Target, a DUF1491 domain-containing protein from Alphaproteobacteria: MRLRSDIFVSALIRRAEVQGAVAMLRRRGAAEAGAIFVKLDRLDGRAAVYGPAPQTEEPPEGVDRLFARVHAGDWLDPAEAEQRLKREIMFDPDLWIVEIEDPDGRVFVELAA

Starting minibinder, 93 residues: GAEALRRAIEAILDAGPPFDMYAEVLSLLRGLAPLRPDRAPALGERLLERIDTSDDDDAGRPRVYTPEDKASMKRPVRKLVARARRLDRARRR

Here is the predicted structure of the unmutated complex.
Amino acid sequence: MRLRSDIFVSALIRRAEVQGAVAMLRRRGAAEAGAIFVKLDRLDGRAAVYGPAPQTEEPPEGVDRLFARVHAGDWLDPAEAEQRLKREIMFDPDLWIVEIEDPDGRVFVELAA
Amino acid sequence: GAEALRRAIEAILDAGPPFDMYAEVLSLLRGLAPLRPDRAPALGERLLERIDTSDDDDAGRPRVYTPEDKASMKRPVRKLVARARRLDRARRR
């Protein structure tokens, strides 16, 4: 059973905060099934954007959904990350955005291989 | 410098919606707080008020944020304000 998007987002923010990261909701999307994007900011000029992994990958047992970096390089600068998110919103206005600030680069979601 | 950051923050807050300016204001406040810990708290309080009173309008549909959504948005701003206030008090000694 897949979690509703609003529940997944709430749990993600809490999990990040419990582990010492700063997490915040940037944009509310469609509550039940809006696609979820995560912006990671390391606070040193390196950021990254993660979105839903391609649907061809099935999540492992115990994992609700997989994420993948939406850009080719490991990192974007913060302005590039914001521009990518704006393009995603234009394509799908129902998406959620969670921002995580963590100097260690932890994103707190399961990534596709 | 600090004065340019303060003016940019004020201009964005005065202009109002859309809410996606939230990230820009928070980023500018992070830069301002160490430089002007005496000024940053008032601007942070203005951002908190804007979070409480704003709903985003996207693709022609207003977005209704729940109280929990708004609390999540406000937590980093409150932490920033608290840190700026502590720094301001320390420098006044």

The site centers on a target strand that presents hydrophobic Val22, Met24 and Leu25, then runs into a loop through basic Arg26, Arg27 and Arg28. Acidic residues, including Glu17, Asp94 and Glu101, lie around it. The binder covers this surface mainly with helix 2, helix 4 and the loop before helix 4. All structures and binding effects described here are computed, not measured. Each trial mutates the parent sequence, meaning the best design so far.

Trial 1 makes D58R in helix 3 and M73F in helix 4. Binder Asp58 forms a salt bridge with target Arg27, and Met73 grazes target Leu25. Following these mutations, the target is predicted to be bound worse than by the parent sequence. No reliable pose emerges. Facing one arginine with another may be the cause, though the phenylalanine could contribute.

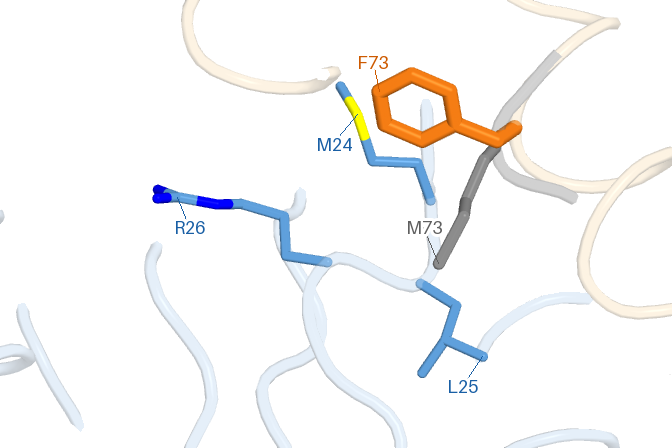
M73F beside target Met24, Leu25 and Arg26, with the old side chain gray, the new one orange and target residues blue. Only one of the repeated predictions is pictured each time, with dashes for its possible hydrogen bonds; a bond that most other predictions lack is treated as absent in the text.

Trial 2 makes R63M in the loop and E68M in helix 4. Binder Arg63 lies against the like-charged target Arg27, and Glu68 hydrogen-bonds to target Ser10. The variant's predicted affinity is lower than that of the parent sequence. Its placement is uncertain, but losing the hydrogen bond may outweigh any relief from repulsion.

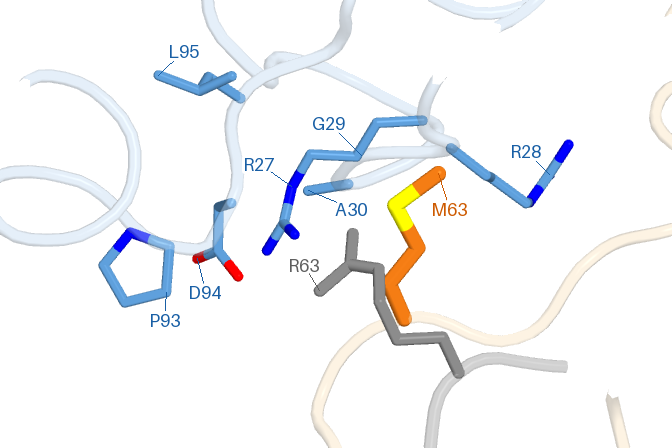
R63M laid onto the parent pose, near target Arg27, Arg28 and Asp94.

Trial 3 makes Y65Q in the loop and D69R in helix 4. Binder Tyr65 rests on target Arg28, while Asp69 pairs with that arginine and touches target Leu25. After the change, the binder shows a computed loss in affinity. The complex is poorly defined, plausibly because an aromatic contact is gone and a positive charge now faces target Arg28.

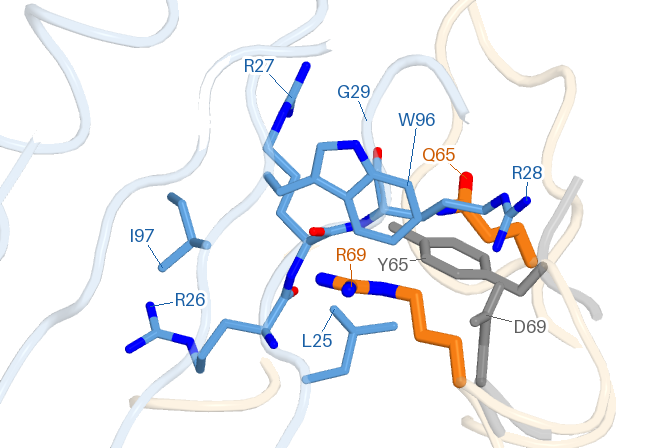
D69R and Y65Q laid onto the parent pose, near target Leu25 and Arg28.

Trial 4 combines R63M with S72Y. Binder Arg63 sits against target Arg27, and Ser72 in helix 4 hydrogen-bonds to the backbone of target Leu25. The target is expected to be bound less well than by the parent sequence. There is no dependable pose, though tyrosine may be too large for a spot so near the strand.

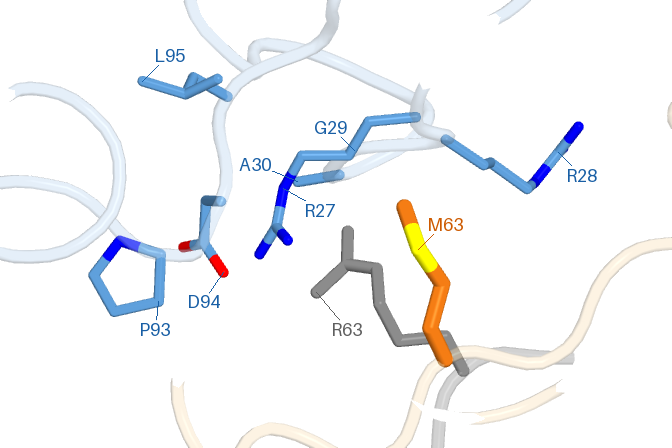
R63M near target Arg27, Arg28 and Asp94.

Trial 5 makes D58N and A59E. Binder Asp58 pairs with target Arg27, and Ala59 in the loop touches target Pro93. Modelled affinity is lower than for the parent sequence. The pose is unresolved; moving the negative charge along by one residue may fail to replace the salt bridge.

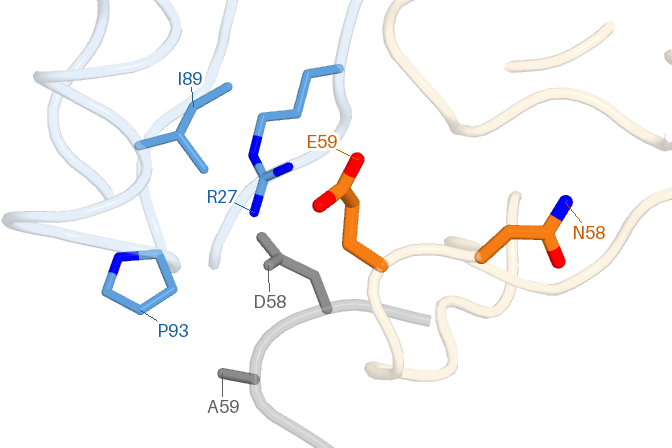
D58N and A59E laid onto the parent pose, with target Arg27, Ile89 and Pro93.

Trial 6 makes F19W in helix 2 and R63Q. Binder Phe19 brushes target Arg26, and Arg63 contacts target Arg27. The binder is predicted to lose affinity, so the starting design remains the parent sequence. Without a trustworthy pose, contacts cannot explain the loss.

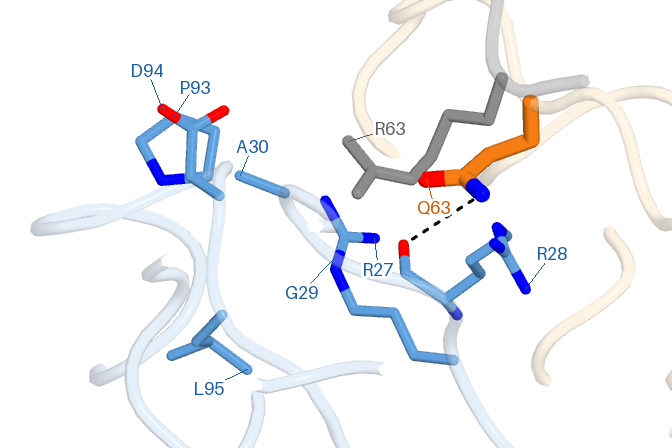
R63Q near target Arg27, Arg28 and Asp94.

Trial 7 makes R63H and P76F. Binder Arg63 lies beside target Arg27, and Pro76 in helix 4 covers target Val22 and Met24. Following these mutations, the target is predicted to be bound better, and both are carried forward. His63 nestles against target Arg28, Gly29 and Ala30 and hydrogen-bonds to Asp94, while Phe76 keeps the proline's contacts and adds target Glu101. The binder shifts, giving up salt bridges from its Asp58 and Arg61 as helix 2 reaches target Glu82, Lys86 and Glu99. Histidine's fit may supply something methionine and glutamine do not, but neither mutation is tested alone.

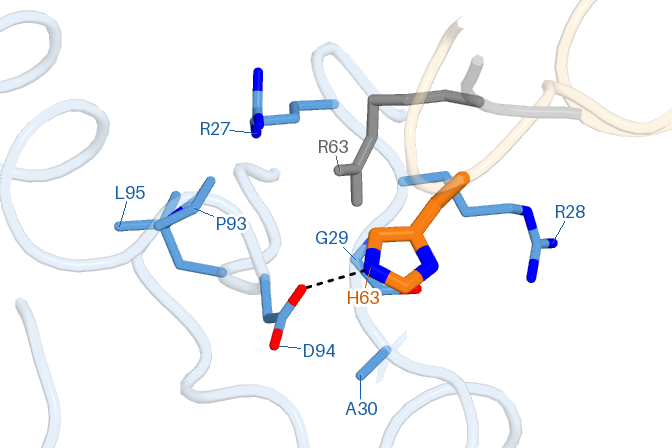
R63H with target Arg28, Gly29, Ala30 and Asp94.

Trial 8 makes E24Y in helix 2 and K79V in helix 4. Binder Glu24 forms a salt bridge with target Lys86, and Lys79 leans on target Val22. Predicted affinity is far lower than for the parent sequence. No clear binding mode results. Tyrosine cannot keep the charge pair and valine may be too short to reach the strand, so either could be responsible.

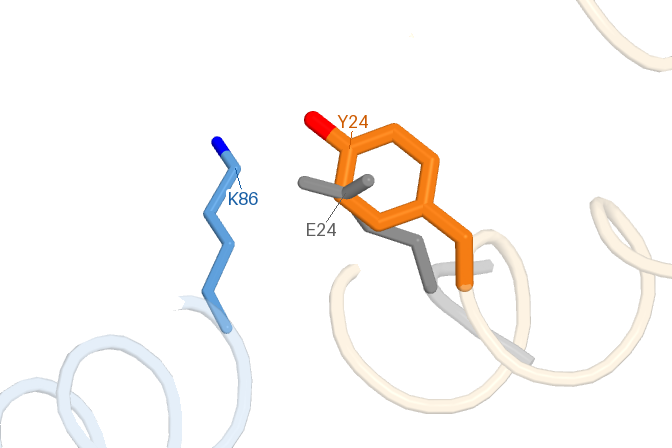
E24Y with target Lys86.

Trial 9 makes S27N in helix 2, where the serine touches and hydrogen-bonds to target Glu82. The binder shows about the same computed affinity as the parent sequence, and the mutation is not kept. Asn27 retains the contact without the hydrogen bond, which suggests that this bond contributes little.

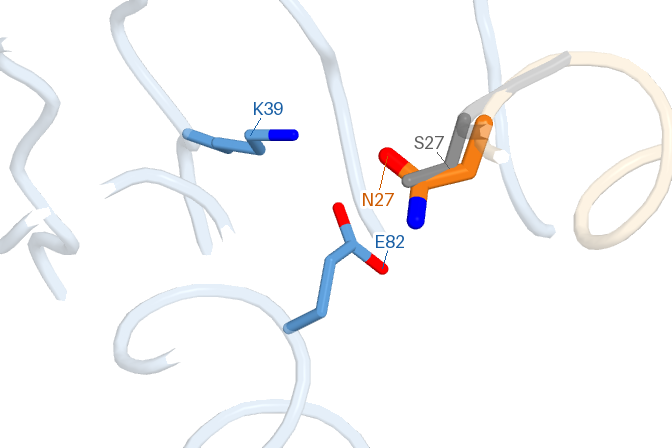
S27N with target Lys39 and Glu82.

Trial 10 makes L26Y in helix 2 and the reversion F76P. Binder Leu26 touches target Met24, and Phe76 touches target Val22, Met24 and Glu101. The target is expected to be bound more tightly, and this variant becomes the parent sequence. Tyr26 now spans all three of those target residues, while Pro76 still covers the first two. Binder Tyr65 gains a hydrogen bond to the backbone of target Arg28 and Ser72 meets target Ile13, although helix 2 loses the contacts it gained in trial 7. Tyrosine may take over the phenylalanine's role, making a ring at position 76 unnecessary.

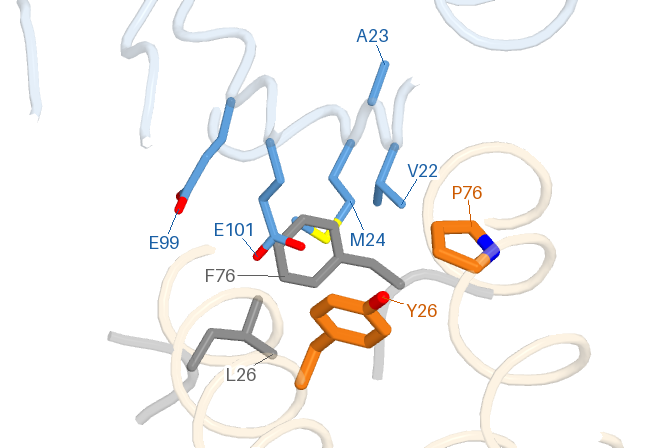
F76P and L26Y with target Val22, Met24 and Glu101.

Trial 11 makes S27R. In this parent sequence, Ser27 only skims target Glu99 and Glu101. The variant's modelled affinity is higher, and the mutation is kept. Binder Arg27 forms salt bridges with target Glu82 and Glu99, for which serine and asparagine lack the charge. These apparently outweigh its closeness to the positive target residues Arg26 and Lys39.

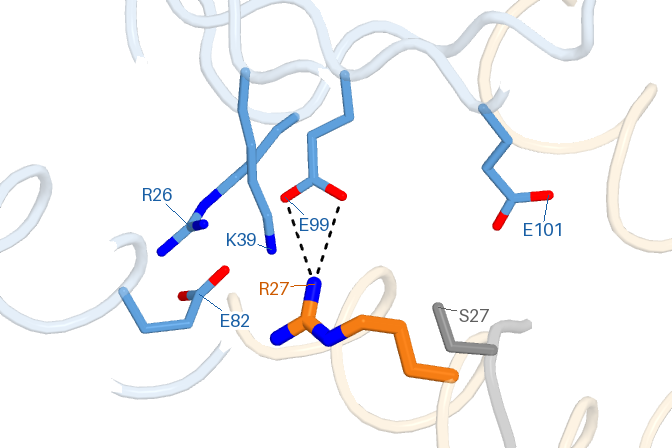
S27R among target Arg26, Lys39, Glu82 and Glu99.

Trial 12 makes R39L in helix 3 and V64P in the loop. Binder Arg39 has no lasting target contact, and Val64 grazes target Arg28. The binder is predicted to be roughly level with the parent sequence, which stays unchanged. Neither new side chain adds a contact. Elsewhere, binder Thr66 meets target Arg28, but salt bridges to target Glu82 and Asp41 and the contact with Ile13 drop out, so the changes may offset each other.

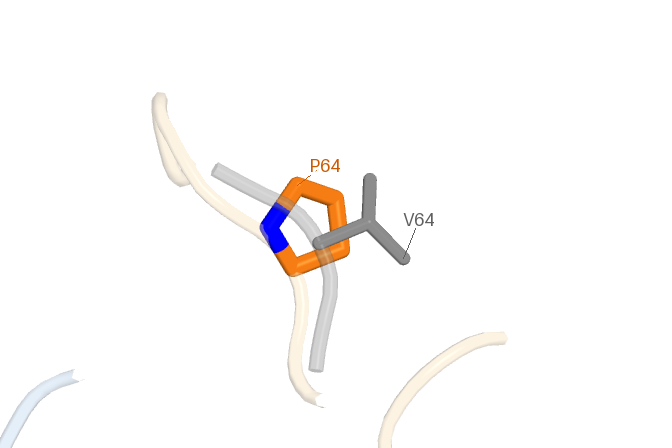
V64P, with no target residue near enough to draw.

Trial 13 makes D20E in helix 2, where the aspartate makes no stable contact with the target. Following this mutation, the target is predicted to be bound better, and Glu20 joins the parent sequence. It lies against target Arg27. The extra methylene probably brings the same negative charge within reach of the basic stretch.

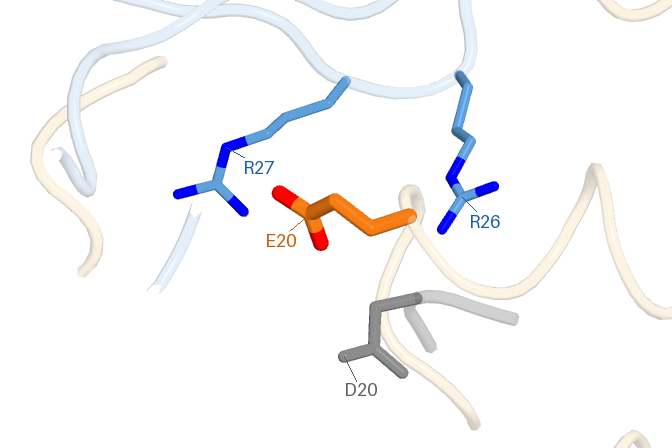
D20E with target Arg26 and Arg27.

Trial 14 makes M73F and P76Y. Both original binder residues now rest on target Met24, and Pro76 also touches target Val22. Computed affinity is far lower than for the parent sequence. Phe73 keeps its contact, and Tyr76 adds hydrogen bonds to target Glu17 and the backbone of Ala23. However, binder Glu20 leaves target Arg27, and Tyr26 loses its packing and hydrogen bond with target Glu101. Two larger rings on helix 4 may lever helix 2 out of position, even though phenylalanine at 76 is tolerated in trial 7.

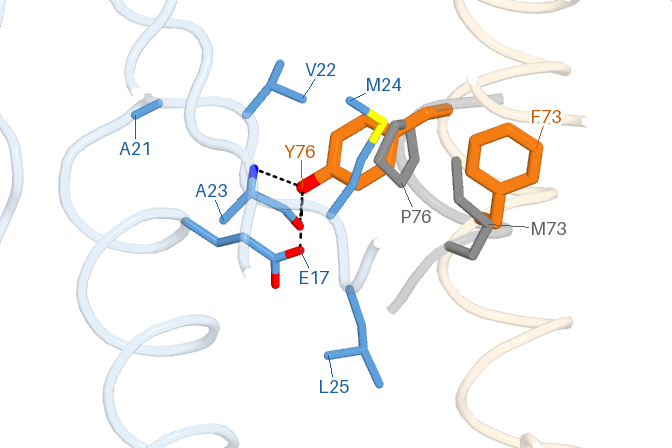
P76Y and M73F with target Glu17, Val22, Ala23 and Met24.

Trial 15 combines Y22F in helix 2 with R39L. Neither original residue steadily touches the target in the parent sequence. The binder shows a predicted gain in affinity, and both mutations are kept. Phe22 and Leu39 make no steady contact either, so the interface does not explain the gain. An effect on the binder's own fold is possible.

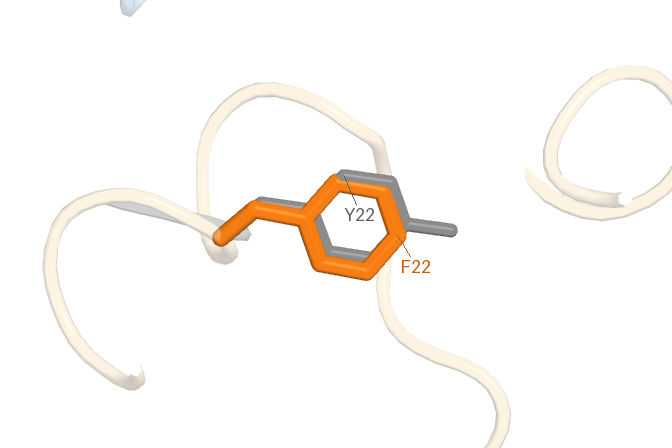
Y22F, with no target residue near enough to draw.

Trial 16 makes E20S and Y26V. Binder Glu20 now forms a salt bridge with target Arg27, while Tyr26 covers target Met24 and hydrogen-bonds to target Glu101. The target is predicted to be bound far worse than by the parent sequence. Ser20 merely brushes target Arg26, Val26 keeps only target Met24, and salt bridges to target Glu82 and Asp41 disappear. Shortening both side chains likely loosens helix 2 as a whole.

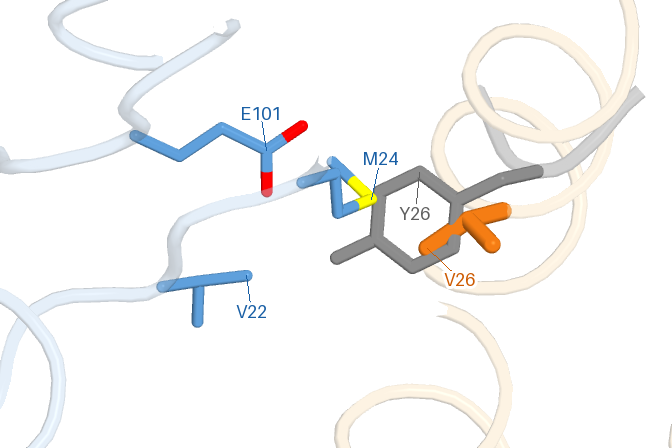
Y26V with target Val22, Met24 and Glu101.

The best design overall comes from trial 15. It carries D20E, Y22F, L26Y, S27R, R39L and R63H, has a confidently modelled interface, and is predicted to bind far better than the starting design.

Final sequence: GAEALRRAIEAILDAGPPFEMFAEVYRLLRGLAPLRPDLAPALGERLLERIDTSDDDDAGRPHVYTPEDKASMKRPVRKLVARARRLDRARRR

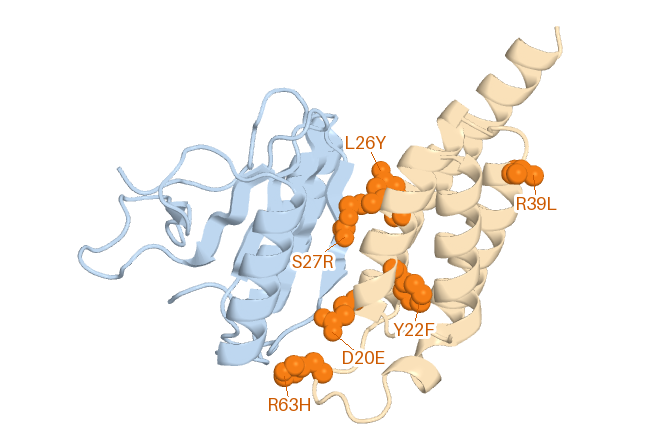
The final complex, with the target pale blue, the binder pale orange and side chains that differ from the start as orange spheres.

The predictions favor a binder that covers the target's hydrophobic strand and matches the charges around it. On helix 2, that means glutamate at 20 to reach target Arg27, tyrosine at 26 across target Met24 and Glu101, arginine at 27 for target Glu82 and Glu99, and arginine at 30 for target Asp41 and Glu101. In the loop, they favor histidine at 63 against target Asp94 and tyrosine at 65 along target Arg28. On helix 4, binder Asp69 and Arg75 pair with target Arg28 and Glu17, while binder Ser72, Met73 and Pro76 provide close packing.

The predictions disfavor variants that put arginine at binder position 58 or 69, shorten 20 and 26 together, replace the charged residues at 24 and 79 together, or crowd helix 4 with aromatic rings at both 73 and 76. These cautions all come from paired mutations, so they apply more firmly to the combinations than to any single residue.